# Antibody Fv design against UPF0235 protein TEU_07805

Target sequence: MGAKFLKDTKDGALLLIYVQPKAKKNGIEGVDEWRGRLKVRIQAPPVEGKANREVVKFFSKMLGADVEIVGGETSREKTLLIRGLSAEEVRKKLGL

Starting Fv, with the heavy chain (HC) and light chain (LC) each numbered sequentially: VH: QVQLQESGPGLVAPSQSLSITCTVSGFSLTDNSVNWVRQPPGKGLEWLGMIAYDGGTAYNSALKSRLSISKDNSKSQVFLKMNSLHTDDTARYYCARFQVGDPSYWGQGTTVTVSS VL: DIVLTQSPASLSASVGETVTITCRASGNIKSRLAWYQQKQGKSPQLLVYYADVLEDGVPSRFSGSGSGTQYSLKINSLQPDDFGSYYCQHLYSYPLTFGGGTKLEIK

Here is the predicted structure of the unmutated complex.
């Protein structure tokens, strides 16, 4: 059914993530059930702008959609807008 | 559970400085930003500034010259300092965590009265 | 800085009525708008984020809408617990300013 880290909106879906920078490669680690967020590793230094750009690039490529950070630009807990996909479509594409 | 709690001086004389401490629990200051907001009696909410997870700050443009926000990650404390107080600075001061997609978490607020 | 102009400043209504509060931004905030309810003596409580997404636990009679510079909060079938003050806030760019507020009073 619906996951806590995915929400439908008029523009697509909101995807709630928790970012761990300085990874050797980008990847989804799994669901952080305590935070209600998808835990991801990002291959970028913990300089805010660089990690944010890598997050957008990673999810845009994975989901085949326009992705924008709409919340948490200055936080490791971030909210992404996935344009043109429903929460259910995103869930399926993530293999969840 | 996410909680924020403000501790401030109550009464302060004009021209002096205000110092308020926000103690947080249920999350780490290395993961999230904290914001400061005030509300004068019977009036609206005014955003004062914030400190980011990495220590970067942003301030209300009209108050920037008088504001300083800092934190101690290990003590889970965020500090607000405001210099050169006026009676117009009388307000309830909140620390809060908010962003798109999360619940908003606010402290109960602490009232600061600036009066001679 | 983006200014939020909220209207009306005050509003009287009866239980069961439908009301709409508006928030106009001085620049495009790309739907990064939140609505809060504040009861006297209490901290603000989030109702809506990203313009139209309802916070968990908020009754479905509340709804948000809008995009760009024009946003609205609609409250259908007012209940006694809905009276209080309402604020919009944008989360687009610093400073994260609030609207001037709307006081919703029982008629």
């Amino acid at each position: 059914m619906g996951a806590k880290f995915l929400k439908d909106t008029k523009d697509g879906a909101l995807l709630l993530i928790y970012v761990q920078p300085k990874a050797k490669k980008n990847g989804i680690e799994g669901v952080d059930e305590w935070r209600g967020r998808l835990k991801v590793r990002i291959q970028a230094p913990p300089v805010e702008g660089k990690a944010n750009r890598e997050v957008v690039k990673f999810f845009s490529k994975m989901l085949g959609a326009d992705v924008e950070i709409v919340g948490g630009e200055t936080s490791r807990e971030k909210t992404l807008l996935i344009r043109g996909l429903s929460a259910e479509e995103v869930r399926k594409k993530l293999g969840l | 559970q996410v909680q924020l709690q403000e501790s401030g001086p109550g009464l302060v004389a004009p021209s002096q400085s205000l110092s308020i401490t926000c103690t947080v629990s249920g999350f780490s200051l290395t993961d999230n930003s904290v914001n400061w907001v005030r509300q004068p009696p019977g009036k609206g909410l005014e955003w004062l500034g914030m400190i980011a997870y990495d220590g970067g700050t942003a301030y209300n443009s009209a108050l920037k010259s008088r504001l300083s926000i800092s934190k101690d990650n290990s003590k889970s404390q965020v500090f607000l300092k405001m210099n050169s107080l006026h009676t117009d600075d009388t307000a309830r001061y909140y620390c809060a965590r908010f962003q798109v997609g999360d619940p908003s978490y606010w402290g109960q607020g602490t009232t600061v009265t600036v009066s001679s | 800085d983006i200014v939020l102009t909220q209207s009306p400043a005050s509003l009287s209504a009866s239980v069961g009525e439908t009301v709409t509060i508006t928030c106009r931004a001085s620049g495009n905030i790309k739907s990064r708008l939140a609505w809060y309810q504040q009861k006297q003596g209490k901290s603000p409580q989030l109702l809506v984020y990203y313009a139209d997404v309802l916070e968990d636990g908020v009754p479905s009679r509340f709804s948000g809408s809008g995009s760009g510079t024009q946003y609205s909060l609609k409250i259908n079938s007012l209940q006694p617990d809905d009276f209080g003050s309402y604020y919009c806030q944008h989360l687009y760019s610093y400073p994260l300013t609030f609207g001037g507020g709307t006081k919703l009073e029982i008629k």

All structures and outcomes here were computational predictions, and none came from an assay.

## The LC framework, CDR-H1 and CDR-L3

When introduced into the starting binder, the framework swap LC Y49→E was predicted to improve binding. The tyrosine had hydrogen-bonded to target K7 and rested against target L14. Glutamate gave up the L14 contact and formed a salt bridge with K7, so a charged partner probably suited this lysine better than a neutral hydroxyl. This candidate became the reference.

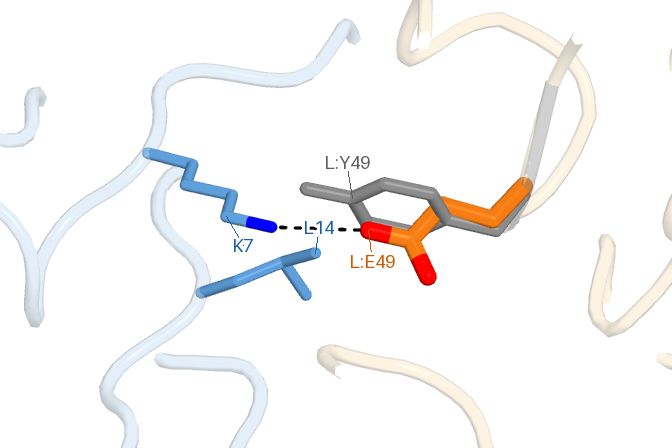
LC Y49→E beside target K7 and L14, with the old side chain in gray, the new one in orange and target residues in blue. These views use one predicted model apiece and draw its polar contacts as dashes; the description keeps to bonds found in a majority of the models.

The candidate combining HC T30→W and LC E49→V was predicted to perform far worse than the reference. In CDR-H1, residue 30 went from grazing target R76 to forming a backbone hydrogen bond with it. Valine at LC 49 had no lasting target contact. Losing the K7 salt bridge was a plausible cause, although the two swaps were not separated.

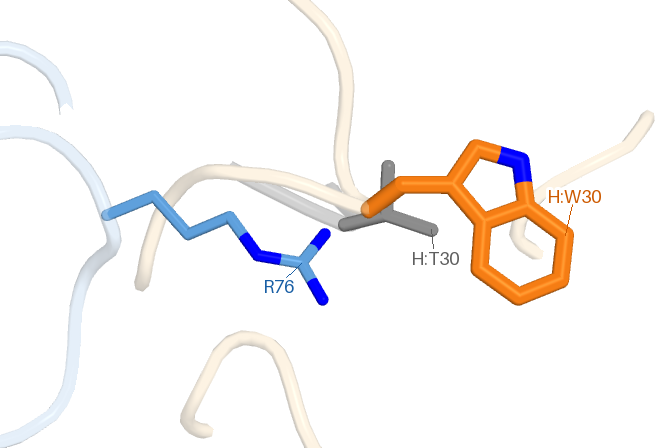
HC T30→W beside target R76.

LC Y94→L, in CDR-L3, had a neutral influence on predicted binding. The tyrosine had hydrogen-bonded to target T74, whereas leucine made no steady contact. That bond appeared dispensable, perhaps because the HC also held T74.

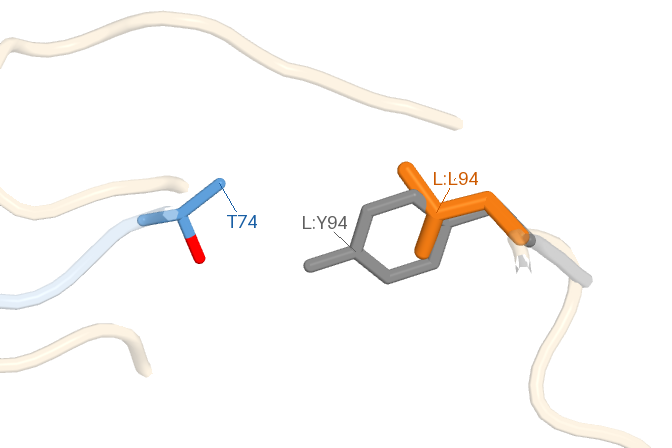
LC Y94→L beside target T74.

The HC D31→S change in CDR-H1 hurt predicted binding. Aspartate had formed a salt bridge with target R35 and both packed against and hydrogen-bonded to target Y18. The shorter, uncharged serine kept only the bonds from its backbone to target S75 and R76, suggesting that the carboxylate itself mattered.

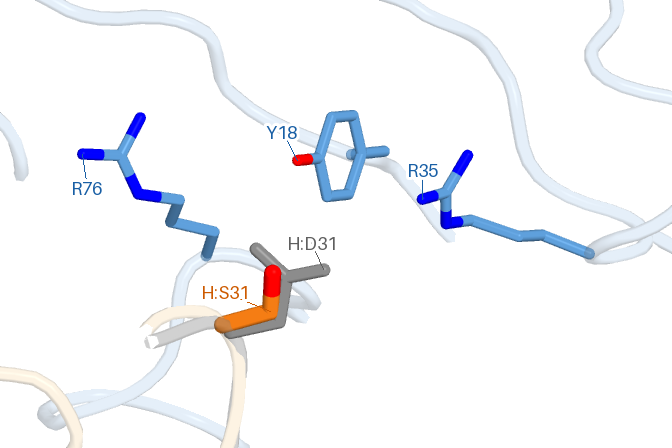
HC D31→S with target Y18, R35 and R76.

## CDR-L2 and the target's T9–D11 turn

For the LC D52→E variant, the interface was predicted to bind better. This CDR-L2 residue still lay against target K10 and hydrogen-bonded to its backbone, but it traded a hydrogen bond to target T9 for packing. The extra methylene may have let the side chain settle along the turn while keeping its charge. The swap joined LC E49 in the reference.

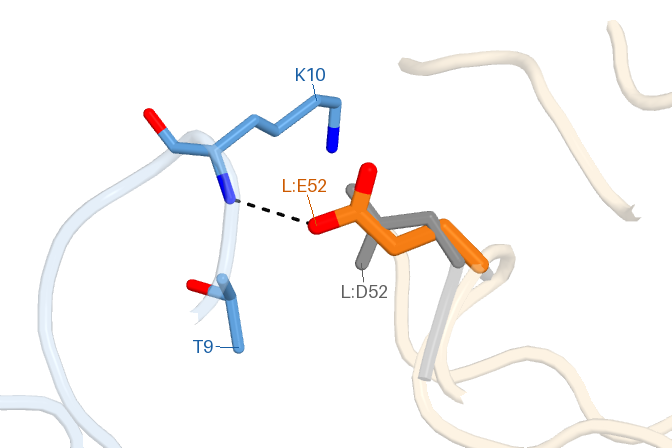
LC D52→E with target T9 and K10.

Introduced together, LC K30→R and LC Y50→L impaired predicted binding. In CDR-L1, the lysine had only brushed target E68; arginine formed a salt bridge with it but also approached the like-charged target R83. Leucine at LC 50 packed against target L14 and V70, abandoning the tyrosine's contact with T9 and hydrogen bond to D11. LC S31 also lost its bond to target K10. A looser hold on the turn may have outweighed the gains, but either swap could have contributed.

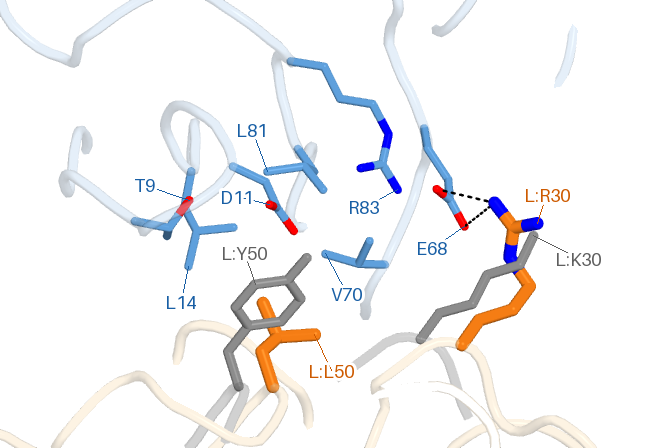
LC Y50→L and LC K30→R with target T9, D11, L14, E68, V70 and R83.

## The HC loops

The form carrying HC Y53→L and HC D54→V, both in CDR-H2, was predicted to perform worse than the reference. Leucine still covered target T74, S75 and R76, but the backbone-to-backbone hydrogen bond with T74 disappeared. Residue 54 remained peripheral, skimming target P46 instead of E48. The missing backbone bond was a possible explanation, though neither swap was tested alone.

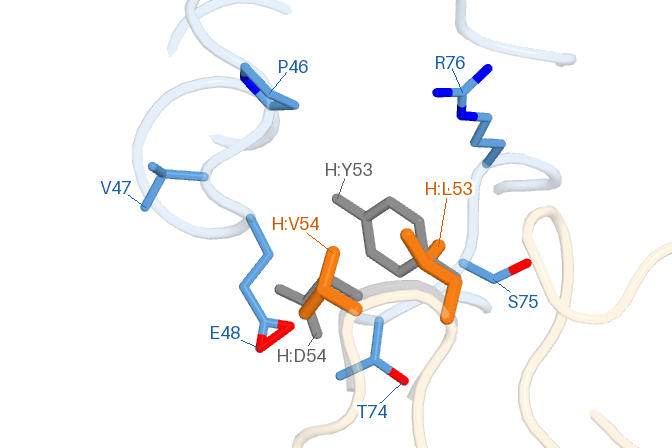
HC Y53→L and HC D54→V near target P46, E48 and T74–R76.

HC G26→P, at the start of CDR-H1, had a neutral influence on computed binding. Proline packed against target W34, which glycine had hardly reached. Proline rings often sit well against aromatic side chains, but this added contact brought no evident benefit.

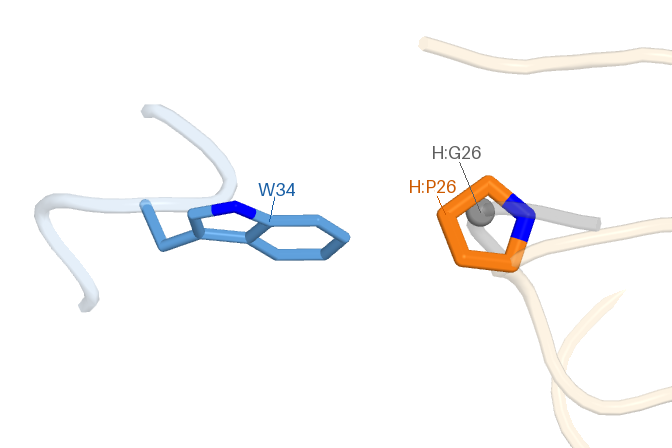
HC G26→P beside target W34.

The HC V100→Q change in CDR-H3 was predicted to hurt binding. Both residues packed against target V70 and made a backbone hydrogen bond to target T79, so the contacts alone did not explain the decline. A flexible, polar glutamine was plausibly a poorer partner for V70 than a compact, nonpolar valine.

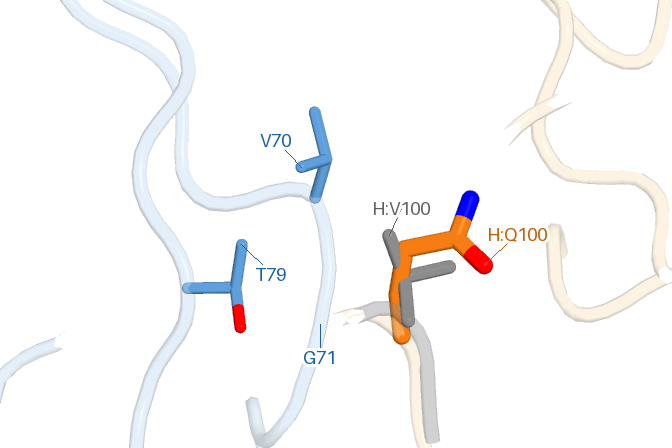
HC V100→Q with target V70, G71 and T79.

With HC N32→F in CDR-H1 and LC S31→K in CDR-L1, the modelled interface bound worse. Phenylalanine merely leaned on target E77, where asparagine had hydrogen-bonded to both E77 and S75, and HC R97 lost its salt bridge to E77. The LC lysine exchanged serine's hydrogen bond to target K10 for packing and a salt bridge with D11. Depriving E77 of polar partners may have been costly, but the effects of the two swaps could not be untangled.

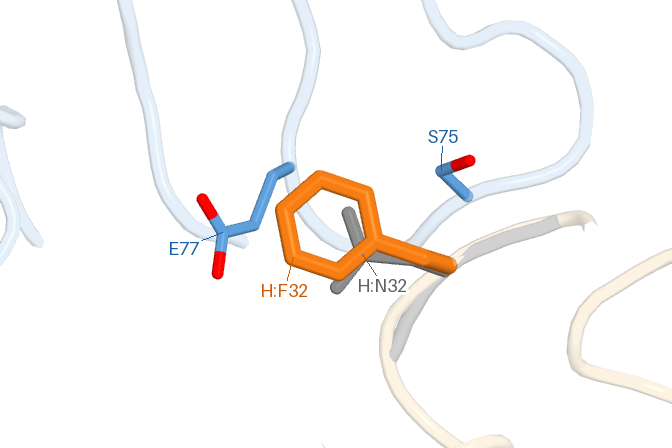
HC N32→F with target S75 and E77.

## The target's V70–R76 stretch and its surroundings

When introduced together, LC Y50→T and LC Y94→F severely impaired predicted binding. Threonine lost the contacts with target T9 and D11 and only grazed L14, while phenylalanine could not hydrogen-bond to target T74. As in the LC Y50→L candidate, LC S31 let go of target K10 and LC E52 of T9. Since leucine had been tolerated at LC 94, the loss of Y50 was the likelier cause.

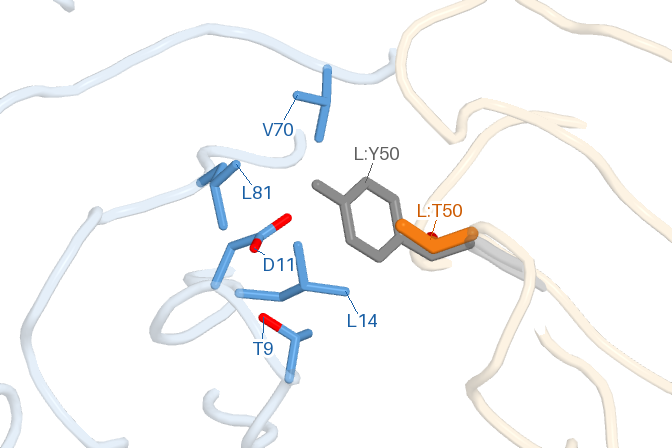
LC Y50→T with target T9, D11, L14 and V70.

The HC S33→E form was predicted to perform better than the reference. In CDR-H1, serine had hydrogen-bonded to both the side chain and backbone of target T74. Glutamate kept only the side-chain bond, and HC Y53 gained one to the backbone of target P46. A carboxylate may have been a stronger acceptor for the threonine hydroxyl, although the contacts did not settle this. The swap was carried into the reference.

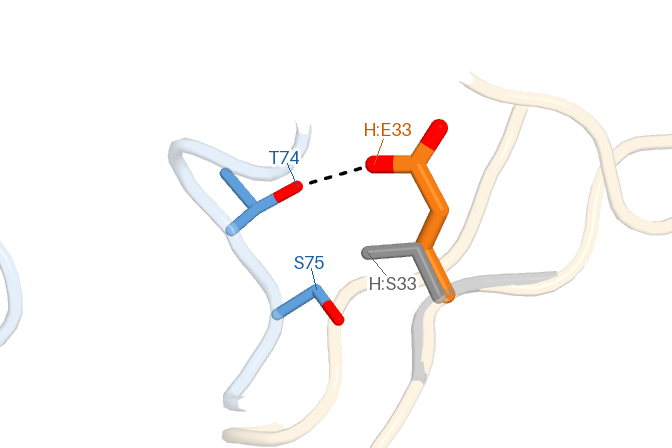
HC S33→E with target T74 and S75.

HC Y53→T together with HC V100→Y strongly disfavored binding in the prediction. Threonine hydrogen-bonded to the backbone of target T74, but lost the backbone-to-backbone bond there, the packing on T74 and S75, and the bond to P46. Tyrosine at HC 100 kept the backbone bond to target T79 but no longer packed against V70, perhaps because its ring was too large. Both sites were disturbed, so neither could be singled out.

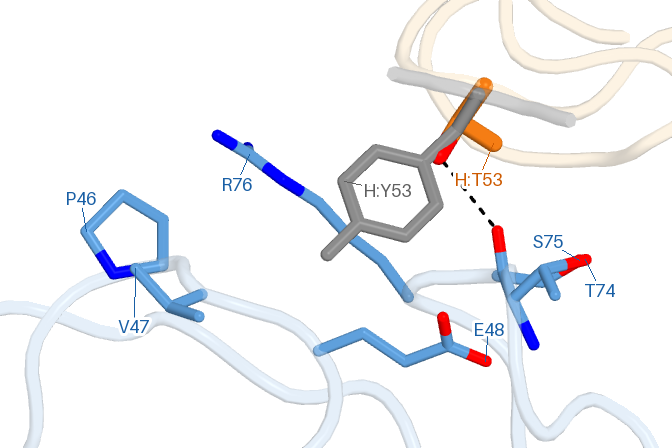
HC Y53→T near target P46 and T74–R76.

The LC R32→E change in CDR-L1 hurt predicted binding badly. Arginine had packed against target V70, hydrogen-bonded to its backbone and formed a salt bridge with target E73. Glutamate retained only the packing. A carboxylate cannot donate a hydrogen bond to a backbone carbonyl, and its charge was probably unwelcome near the acidic E73.

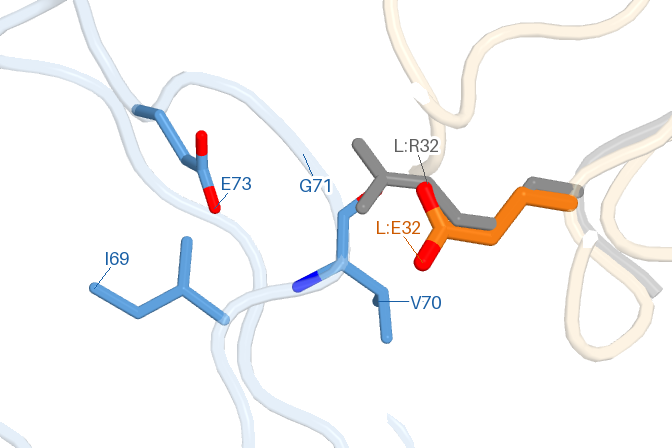
LC R32→E with target I69, V70, G71 and E73.

For the LC K30→I variant, the interface was predicted to bind worse. Lysine had been only marginally in contact with target E68, and isoleucine was similarly marginal to E68 and R83. HC Y53 also lost its bond to target P46. The local contacts offered little explanation, though a longer-range attraction between lysine and E68 may have been lost.

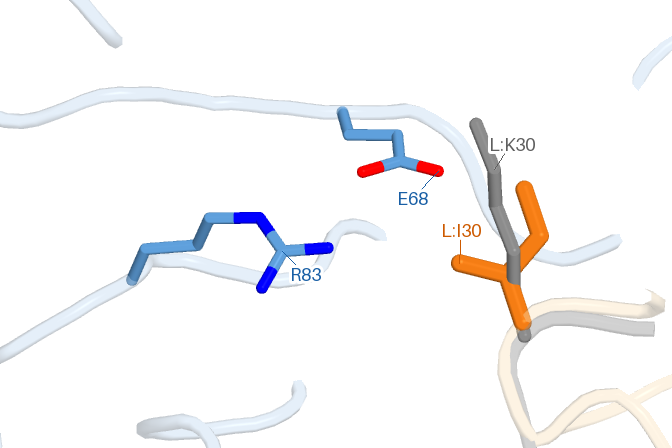
LC K30→I near target E68 and R83.

When introduced into the reference, LC Y94→W had no appreciable effect on predicted binding. Tryptophan packed against target T74 in place of the tyrosine's hydrogen bond. Together with the leucine result, this suggested a tolerant position.

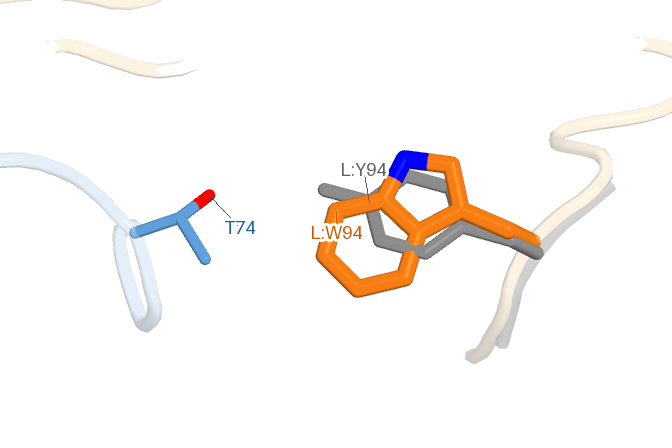
LC Y94→W beside target T74.

The candidate with HC Y53→S and HC V100→I was predicted to perform better than the reference. Serine gave up the tyrosine's packing and its bond to target P46, but preserved the backbone-to-backbone bond with T74 and added a side-chain bond to that backbone. Isoleucine kept valine's contacts with target V70 and T79 while offering slightly more nonpolar surface. Unlike leucine and threonine, serine had left the T74 backbone pairing intact, which may have mattered more than bulk. Neither swap could be credited alone, and both entered the reference.

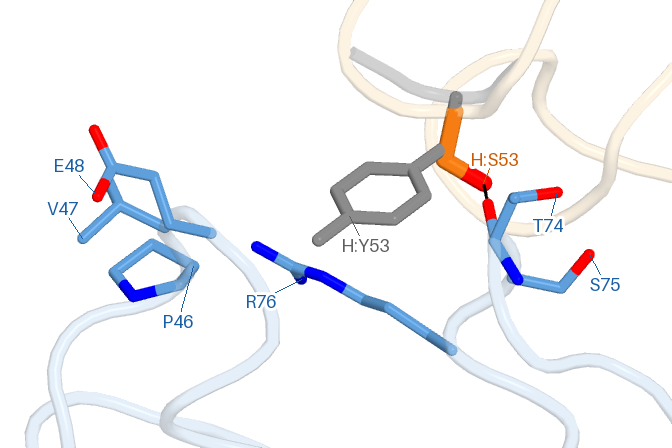
HC Y53→S near target P46 and T74–R76.

HC T30→S had a neutral influence on predicted binding. Both residues only skirted target R76, so the threonine's methyl group apparently contributed little. The reference was unchanged.

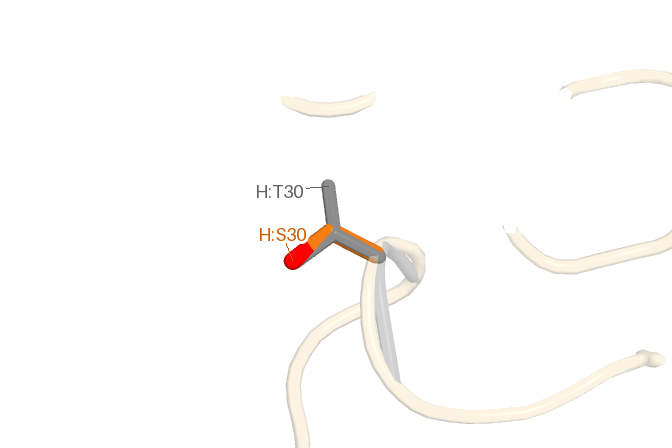
HC T30→S, with no target residue close enough to be drawn.

## The assembled interface

The best design carried LC Y49→E, LC D52→E, HC S33→E, HC Y53→S and HC V100→I. It was predicted to bind far better than the starting Fv, and its interface was modelled with confidence.

Final sequence: VH: QVQLQESGPGLVAPSQSLSITCTVSGFSLTDNEVNWVRQPPGKGLEWLGMIASDGGTAYNSALKSRLSISKDNSKSQVFLKMNSLHTDDTARYYCARFQIGDPSYWGQGTTVTVSS VL: DIVLTQSPASLSASVGETVTITCRASGNIKSRLAWYQQKQGKSPQLLVEYAEVLEDGVPSRFSGSGSGTQYSLKINSLQPDDFGSYYCQHLYSYPLTFGGGTKLEIK

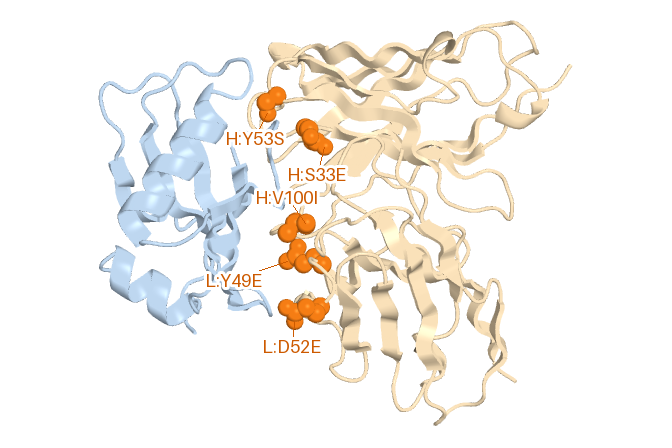
The whole final complex, with the target in pale blue, the binder in pale orange and side chains that differ from the start as orange spheres.

## What the target wanted from a binder

The predictions favored matching the target's charges: glutamate at LC 49 for K7, aspartate at HC 31 for R35 and Y18, and arginine at LC 32 for E73 and the V70 backbone. The best design also kept HC N32 and HC R97 against target E77, and HC D102 against target R37, though none of these was varied alone.

At the target's T9–D11 turn, the models preferred glutamate at LC 52 and, judging from paired swaps, tyrosine at LC 50. Around target T74, they favored glutamate at HC 33 and a residue at HC 53 that preserved the backbone pairing, such as serine. Target V70 appeared best served by a branched, nonpolar valine or isoleucine at HC 100.

The predictions argued against reversing the charge at LC 32, removing it at HC 31, replacing lysine with isoleucine at LC 30, or placing glutamine at HC 100. Smaller side chains at LC 50 and aromatic ones at HC 32 or HC 100 were also suspect, on the weaker evidence of paired swaps. The single swaps at HC 26, HC 30 and LC 94 made little difference, and an added contact was not in itself enough to improve predicted binding.